# Editing a minibinder against SdhE

The target is the FAD assembly factor SdhE from Legionellales: MRNENLELARLRWQCRRGMLELDELLGRFLENHYLTASPTEQALFKELLTHNDQDLFTWLMGHQPPTDARFVALIQRIRTNA

The starting design is a minibinder of 88 residues: PSLSENIQATKKIMLDAFDLSIEIYEKLGLNEEELDKMLEEVFGVAEEEVKEMVAEVESEEDKERLLKLMKEMKEYFKEPIKEYAASQ

The predicted pose of the binder on its target:
Amino acid sequence: MRNENLELARLRWQCRRGMLELDELLGRFLENHYLTASPTEQALFKELLTHNDQDLFTWLMGHQPPTDARFVALIQRIRTNA
Amino acid sequence: PSLSENIQATKKIMLDAFDLSIEIYEKLGLNEEELDKMLEEVFGVAEEEVKEMVAEVESEEDKERLLKLMKEMKEYFKEPIKEYAASQ
């Protein structure tokens, strides 16, 4: 029902944080895994992108676990198979 | 507010305009001319909102970055909406 091209256009801007490491990890997950992820994981990814750059960097570089346990598995996937 | 917070706020304003444009098109079924006019109006309002926020930013360098981001997003989003409309 939803137009996938519109959704990806929107998400590409949310993935552009201006930090090379973040942009690569988030962008790779978006382009390679997002459309085939479960509806639950897609919703979690969209919610994850609403967090600020410092939190995302801390979690995705592995410095600290995410404060919300719902993101733990998703962060692991983004870090390893983005 | 930090530069990072202002960047996220700018993105939110422009992304809300993108979402609203799609909603308006889906409810009204605009032709090409009507769609162009709607996009100019919706993104014009969003641009004014960003400019109001940016007016309170102290750094001139940060202002330039935020306005550039705004213009990049506006330019980027119009085409996907037009392509979506044309496919209907």

The site centres on a target helix presenting Leu6, Ala9, Arg10, Trp13 and Gln14, followed by a loop carrying Arg16 and Arg17. The binder meets this partly nonpolar, positively charged surface with its helices 1 and 3.

Every verdict on binding here comes from a prediction, and the structures too are computed rather than measured. Each trial edits the parent, meaning the best binder so far.

## Trial 1: Y76K and F77W

Problem: What happens when neighbouring aromatic residues in helix 3 become lysine and tryptophan?

Solution: The variant ranks far worse, with no reliable pose. Binder Tyr76 and Phe77 originally cover target Trp13, also touching Ala9 and Arg10 respectively. Lysine may be repelled by the target's arginines, or tryptophan may be too bulky.

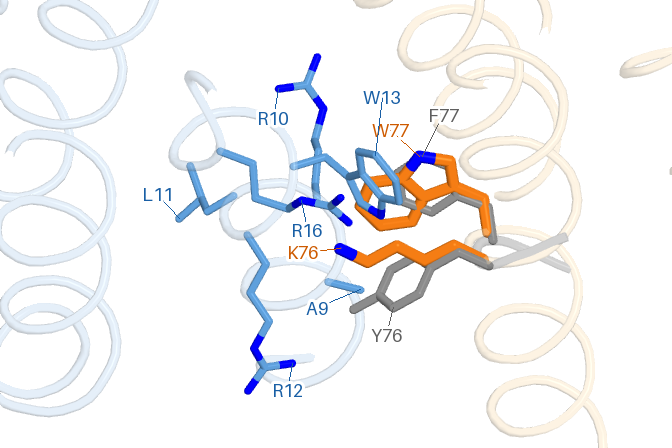
Y76K and F77W overlaid on the parent's pose near target Ala9, Arg10 and Trp13, with old side chains gray, new ones orange and target residues blue. Here and below, any dashes link polar atoms that lie close in one sampled model; the discussion ignores those that don't recur across predictions.

## Trial 2: I22L and L69M

Problem: Do two conservative hydrophobic swaps, in helices 1 and 3, matter?

Solution: Predicted affinity is about the same, so the parent stays. Binder Leu22 keeps the contact with target Leu6 and adds Arg2, while binder Met69 takes over against target Trp13. Both positions seem to tolerate a different nonpolar shape.

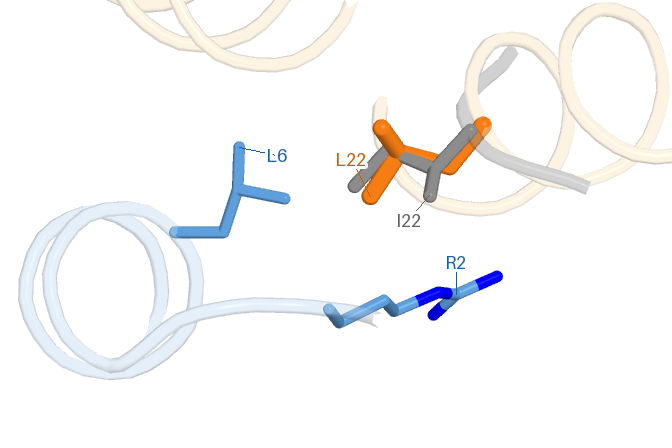
I22L beside target Arg2 and Leu6.

## Trial 3: I22L and F77Y

Problem: How does I22L fare alongside an added hydroxyl on binder Phe77?

Solution: Computed binding goes down sharply, and the binder's placement becomes uncertain. Since I22L is tolerated in trial 2, suspicion falls on F77Y. Its hydroxyl may lack room or a partner where the ring meets target Arg10 and Trp13.

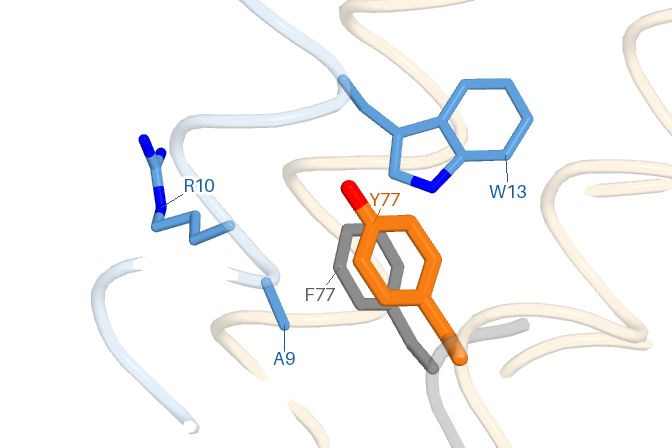
F77Y with target Ala9, Arg10 and Trp13.

## Trial 4: F18T and Y84D

Problem: What follows when rings in helices 1 and 3 become small polar residues?

Solution: Predicted affinity is much lower, and no convincing complex forms. In the parent, Phe18 lies against target Leu6 and Arg10, and Tyr84 against target Asn3 and Leu6. Removing both rings probably strips much of the cover from that leucine.

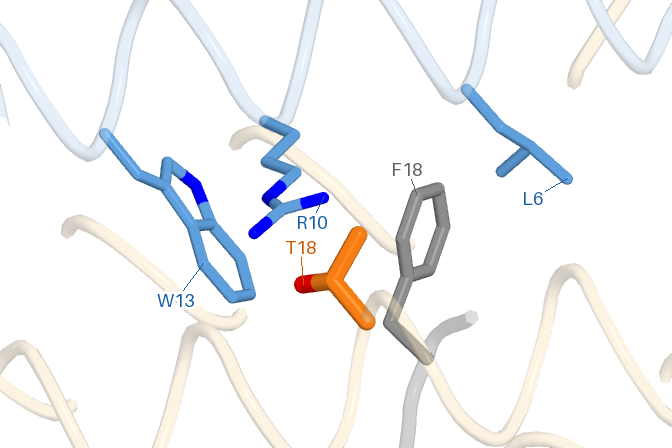
F18T near target Leu6, Arg10 and Trp13.

## Trial 5: F77W and I81K

Problem: What do a larger ring and a lysine one turn further along helix 3 do?

Solution: This pair ranks far worse, without a dependable pose. Binder Ile81 only grazes target Leu6, whereas Phe77 rests on target Arg10 and Trp13. A second setback with F77W suggests crowding, though a charge beside the nonpolar patch could also hurt.

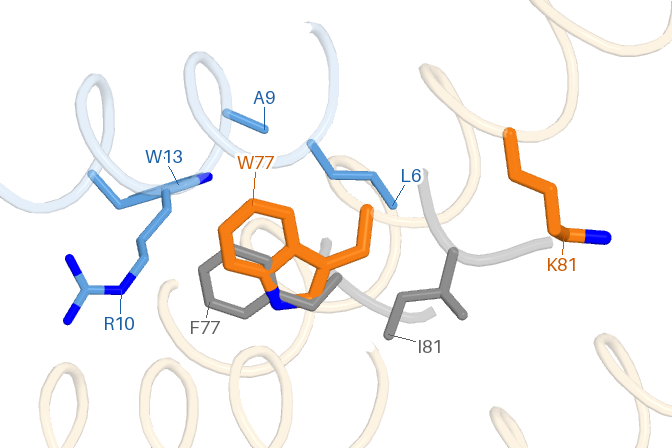
F77W and I81K facing target Leu6, Arg10 and Trp13.

## Trial 6: F18E and I22T

Problem: How does the design respond to an acid and a threonine in helix 1?

Solution: Computed binding falls steeply, leaving no trustworthy pose. Binder Phe18 and Ile22 both touch target Leu6 in the parent. Glutamate could in principle pair with target Arg10, but that apparently cannot replace the nonpolar packing.

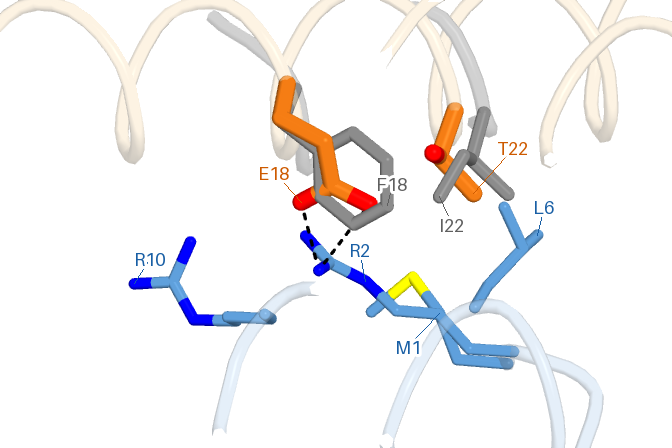
F18E and I22T near target Arg2, Leu6 and Arg10.

## Trial 7: K11T and P80Q

Problem: What comes of replacing a lysine in helix 1 and a proline in helix 3?

Solution: The variant ranks better and becomes the parent. Binder Lys11 donates hydrogen bonds to the target backbone at Trp13 and Arg16, but sits near the like charge of Arg17; Thr11 instead nestles against target Trp13. Binder Ser4 gains hydrogen bonds to target Asp53 and the Arg17 backbone, and binder Ile7 now meets that arginine.

Relieving repulsion may let helix 1 settle against the loop. Binder Gln80 keeps proline's contact with target Ala9 and may make a more regular helix, so either edit could contribute.

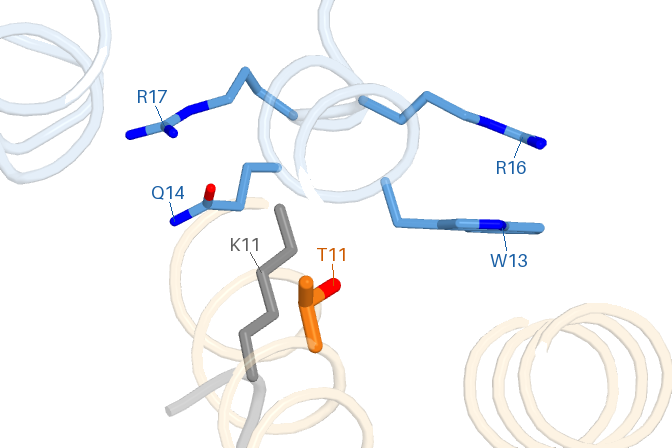
K11T beside target Trp13, Arg16 and Arg17.

## Trial 8: D19Y and Q80H

Problem: What is the effect of rings at binder positions 19 and 80?

Solution: Predicted affinity is far lower, and the pose is unresolved. Tyrosine cannot keep the salt bridge from binder Asp19 to target Arg10, a plausible cause. Histidine may also fit less well than glutamine against target Ala9.

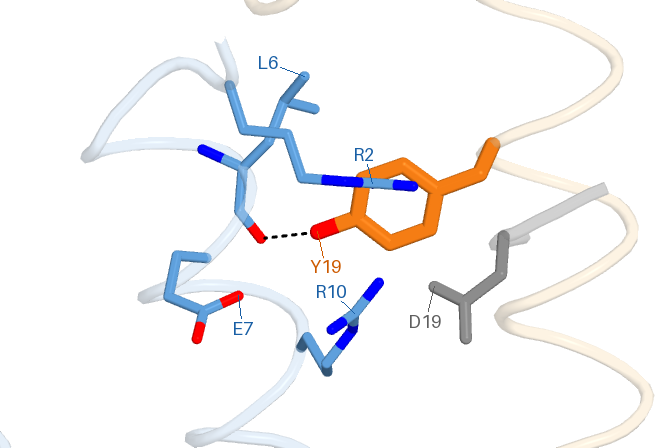
D19Y near target Arg2, Leu6 and Arg10.

## Trial 9: E72M and Y76E

Problem: What if helix 3 trades one acid for methionine and gains another a turn later?

Solution: The ranking is essentially unchanged, and the parent is kept. Binder Met72 presses on target Trp13, which Glu72 only brushes. Binder Glu76 exchanges tyrosine's packing on target Ala9 and Trp13 for a hydrogen bond to Trp13, and its hydrogen bond to target Arg12 for a salt bridge. Gains and losses may cancel.

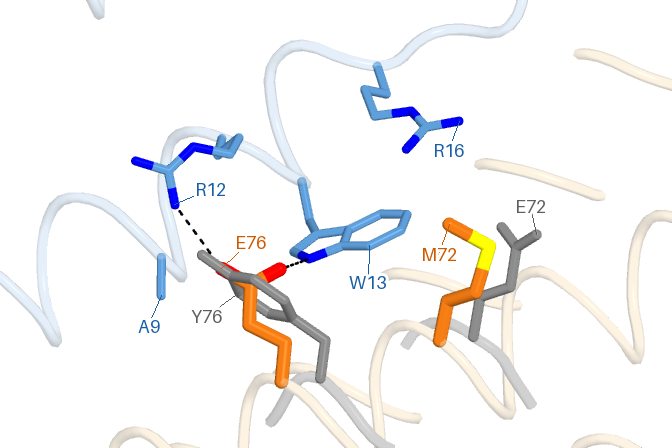
E72M and Y76E around target Arg12, Trp13 and Arg16.

## Trial 10: I7E and E26W

Problem: How do an acid early in helix 1 and a tryptophan late in it perform?

Solution: Computed binding goes down. Binder Trp26 reaches target Asn3, but Glu7 loses isoleucine's hold on target Arg17 despite their opposite charges. Hydrogen bonds from binder Ser4 and Gln8 to that arginine also vanish, suggesting a looser grip on the loop.

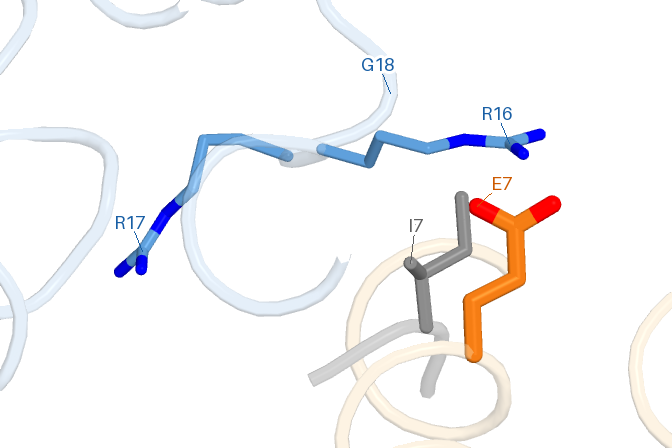
I7E beside target Arg16, Arg17 and Gly18.

## Trial 11: L15D and K63R

Problem: What results from an aspartate in helix 1 plus a swap of basic residues in helix 3?

Solution: The design ranks much worse and cannot be placed reliably. Binder Lys63 has no lasting target contact, while Leu15 lies against target Arg10 and Gln14. The likelier cause is L15D, since aspartate offers little surface to the carbon stems of those side chains.

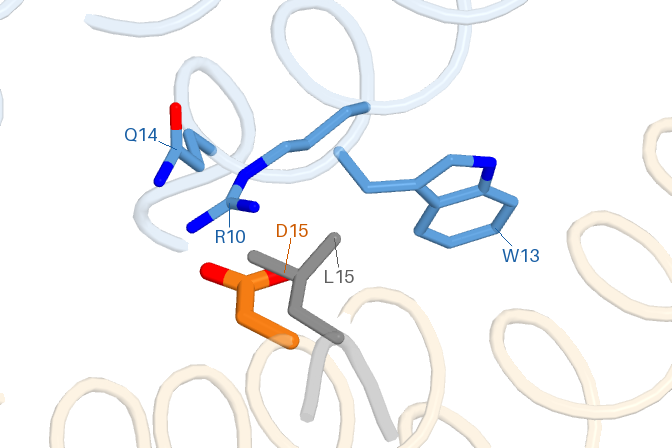
L15D with target Arg10, Trp13 and Gln14.

## Trial 12: L15H and F77V

Problem: Where do histidine at binder position 15 and valine at 77 leave the design?

Solution: Its predicted affinity is much lower, with no settled pose. Histidine is more polar than the leucine facing target Arg10 and Gln14. Valine may be too short to reach target Trp13 as phenylalanine does, and it favors helices less. The two effects cannot be separated.

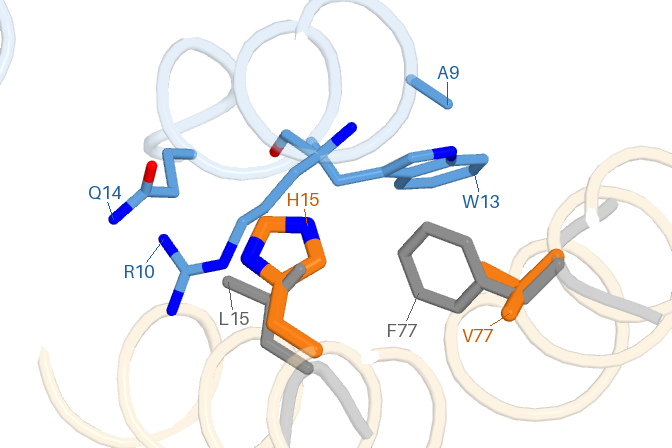
L15H and F77V overlaid on the parent's pose near target Arg10, Trp13 and Gln14.

## Trial 13: I7L and F18W

Problem: What happens when two helix 1 residues change shape but stay hydrophobic?

Solution: Computed binding drops a long way. Binder Trp18 retains phenylalanine's contacts with target Leu6 and Arg10, but Leu7 leaves target Arg17 and merely skims Gly18. Binder Gln8 and Thr11 lose target Arg17 and Trp13 respectively. Either edit might shift helix 1 away from the loop.

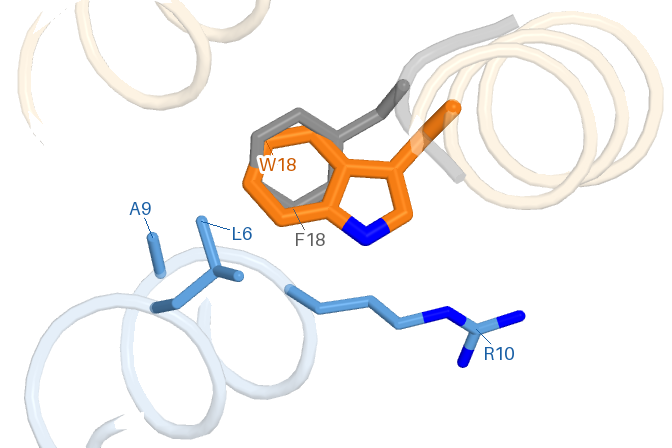
F18W against target Leu6, Ala9 and Arg10.

## Trial 14: Q8Y and L15R

Problem: How does helix 1 fare with a new tyrosine and arginine?

Solution: The variant ranks far worse and lacks a credible pose. The edits replace binder Gln8, which hydrogen-bonds to target Arg17, and put a positive charge where Leu15 meets target Arg10. Both a lost bond and repulsion are plausible costs.

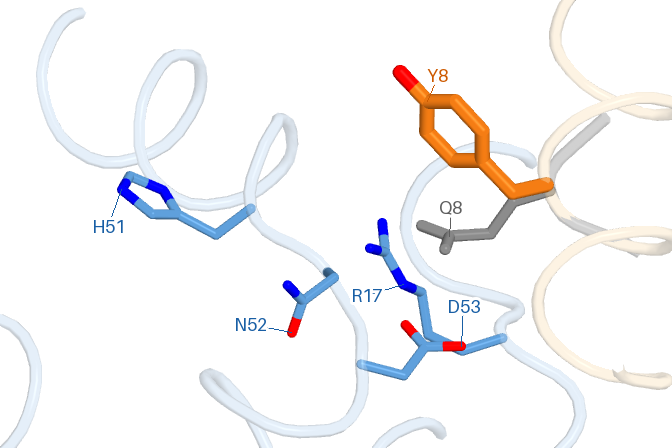
Q8Y overlaid on the parent's pose near target Arg17, His51 and Asp53.

## Trial 15: Y76D and E83K

Problem: What do an aspartate and a charge reversal in helix 3 bring?

Solution: Predicted affinity is higher, and both edits are carried forward. Binder Asp76 gives up tyrosine's contacts with target Ala9 and Arg12, but still touches Trp13 and adds a hydrogen bond to it. Binder Glu72 also closes on that ring. A short acid may suit a tryptophan NH flanked by arginines. Binder position 83 makes no steady target contact before or after, although an indirect contribution remains possible.

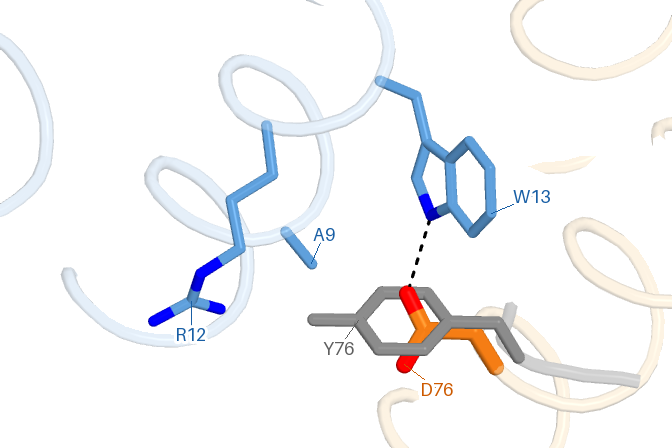
Y76D beside target Ala9, Arg12 and Trp13.

## Trial 16: I7Y and L15Y

Problem: What if two branched side chains in helix 1 both become tyrosine?

Solution: Computed binding goes down heavily, and no clear pose emerges. The parent's Ile7 leans on target Arg17, and its Leu15 on target Arg10 and Gln14. One or both spaces may be too tight for a rigid ring.

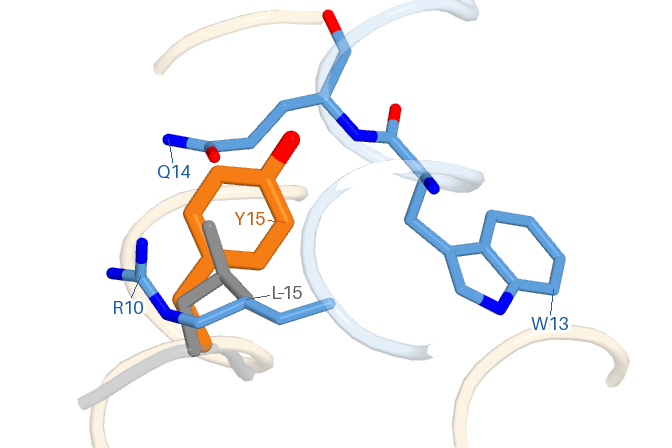
L15Y near target Arg10, Trp13 and Gln14.

## Trial 17: I7R and F77L

Problem: How do arginine at binder position 7 and leucine at 77 compare with the parent?

Solution: They rank better, making this the new parent. Where Ile7 simply touches target Arg17, binder Arg7 hydrogen-bonds to the target backbone at Arg16 and Arg17. Reaching backbone oxygens may explain why a positive residue suits a positive loop, even as binder Ser4 loses its own bond there. Binder Leu77 preserves the contact with target Trp13, so a ring is evidently optional. Neither edit is tested alone.

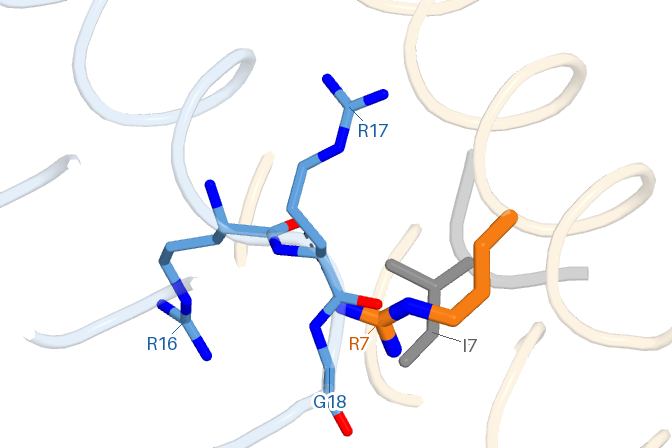
I7R alongside target Arg16, Arg17 and Gly18.

## Trial 18: S4N and D19Y

Problem: What follows from enlarging two small polar residues in helix 1?

Solution: Predicted affinity is far lower, and the binder finds no reliable position. The parent's Ser4 hydrogen-bonds to target Asp53, and its Asp19 pairs with target Arg10. A second large drop with D19Y points toward that salt bridge, without clearing S4N.

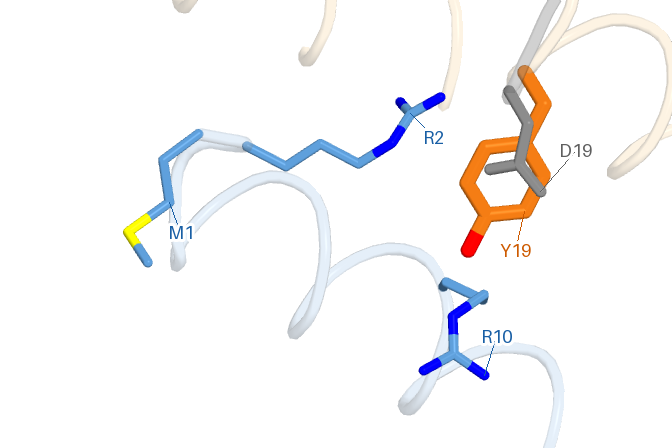
D19Y near target Met1, Arg2 and Arg10.

## Trial 19: L15Y and Q80K

Problem: How does tyrosine at binder position 15 fare with a lysine in helix 3?

Solution: The pair ranks much worse, its pose undetermined. Tyrosine again replaces the leucine against target Arg10 and Gln14 and may crowd them. Lysine, replacing the glutamine on target Ala9, may add unwelcome positive charge.

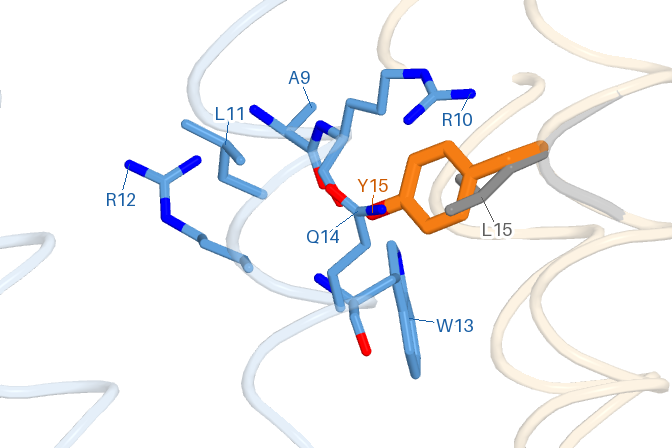
L15Y overlaid on the parent's pose near target Arg10, Trp13 and Gln14.

## The final design

The best design comes from trial 17 and carries I7R, K11T, Y76D, F77L, P80Q and E83K. It ranks far better than the start, and its interface is predicted with confidence.

Its sequence is: PSLSENRQATTKIMLDAFDLSIEIYEKLGLNEEELDKMLEEVFGVAEEEVKEMVAEVESEEDKERLLKLMKEMKEDLKEQIKKYAASQ

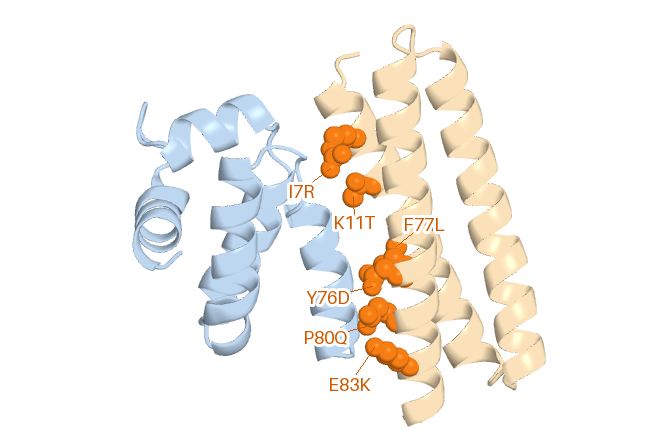
The whole final complex, with the target pale blue, the binder pale orange and side chains that differ from the start as orange spheres.

## What this target wants from a binder

The predictions favor a closely fitted nonpolar centre. Binder Leu15 lies on target Arg10 and Gln14, binder Phe18, Ile22 and Tyr84 surround target Leu6, and binder Leu69, Met73 and Leu77 cover target Trp13. Positions 22 and 69 accept conservative swaps, and 77 accepts phenylalanine or leucine.

Around that centre they favor well-placed polar groups: binder Asp19, Glu26 and Glu72 paired with target Arg10, Arg2 and Arg16 respectively, binder Asp76 bonded to target Trp13, and binder Ser4 to target Asp53. Near the target loop, the preferred binder has an arginine at 7 reaching the backbone and a neutral threonine at 11. Glutamine serves at 80, against target Ala9.

Because edits come in pairs, the cautions are inferences. The predictions argue against charged or aromatic replacements for binder Leu15, against threonine, glutamate or tryptophan at 18, against tyrosine at 19, and against tryptophan, tyrosine or valine at 77.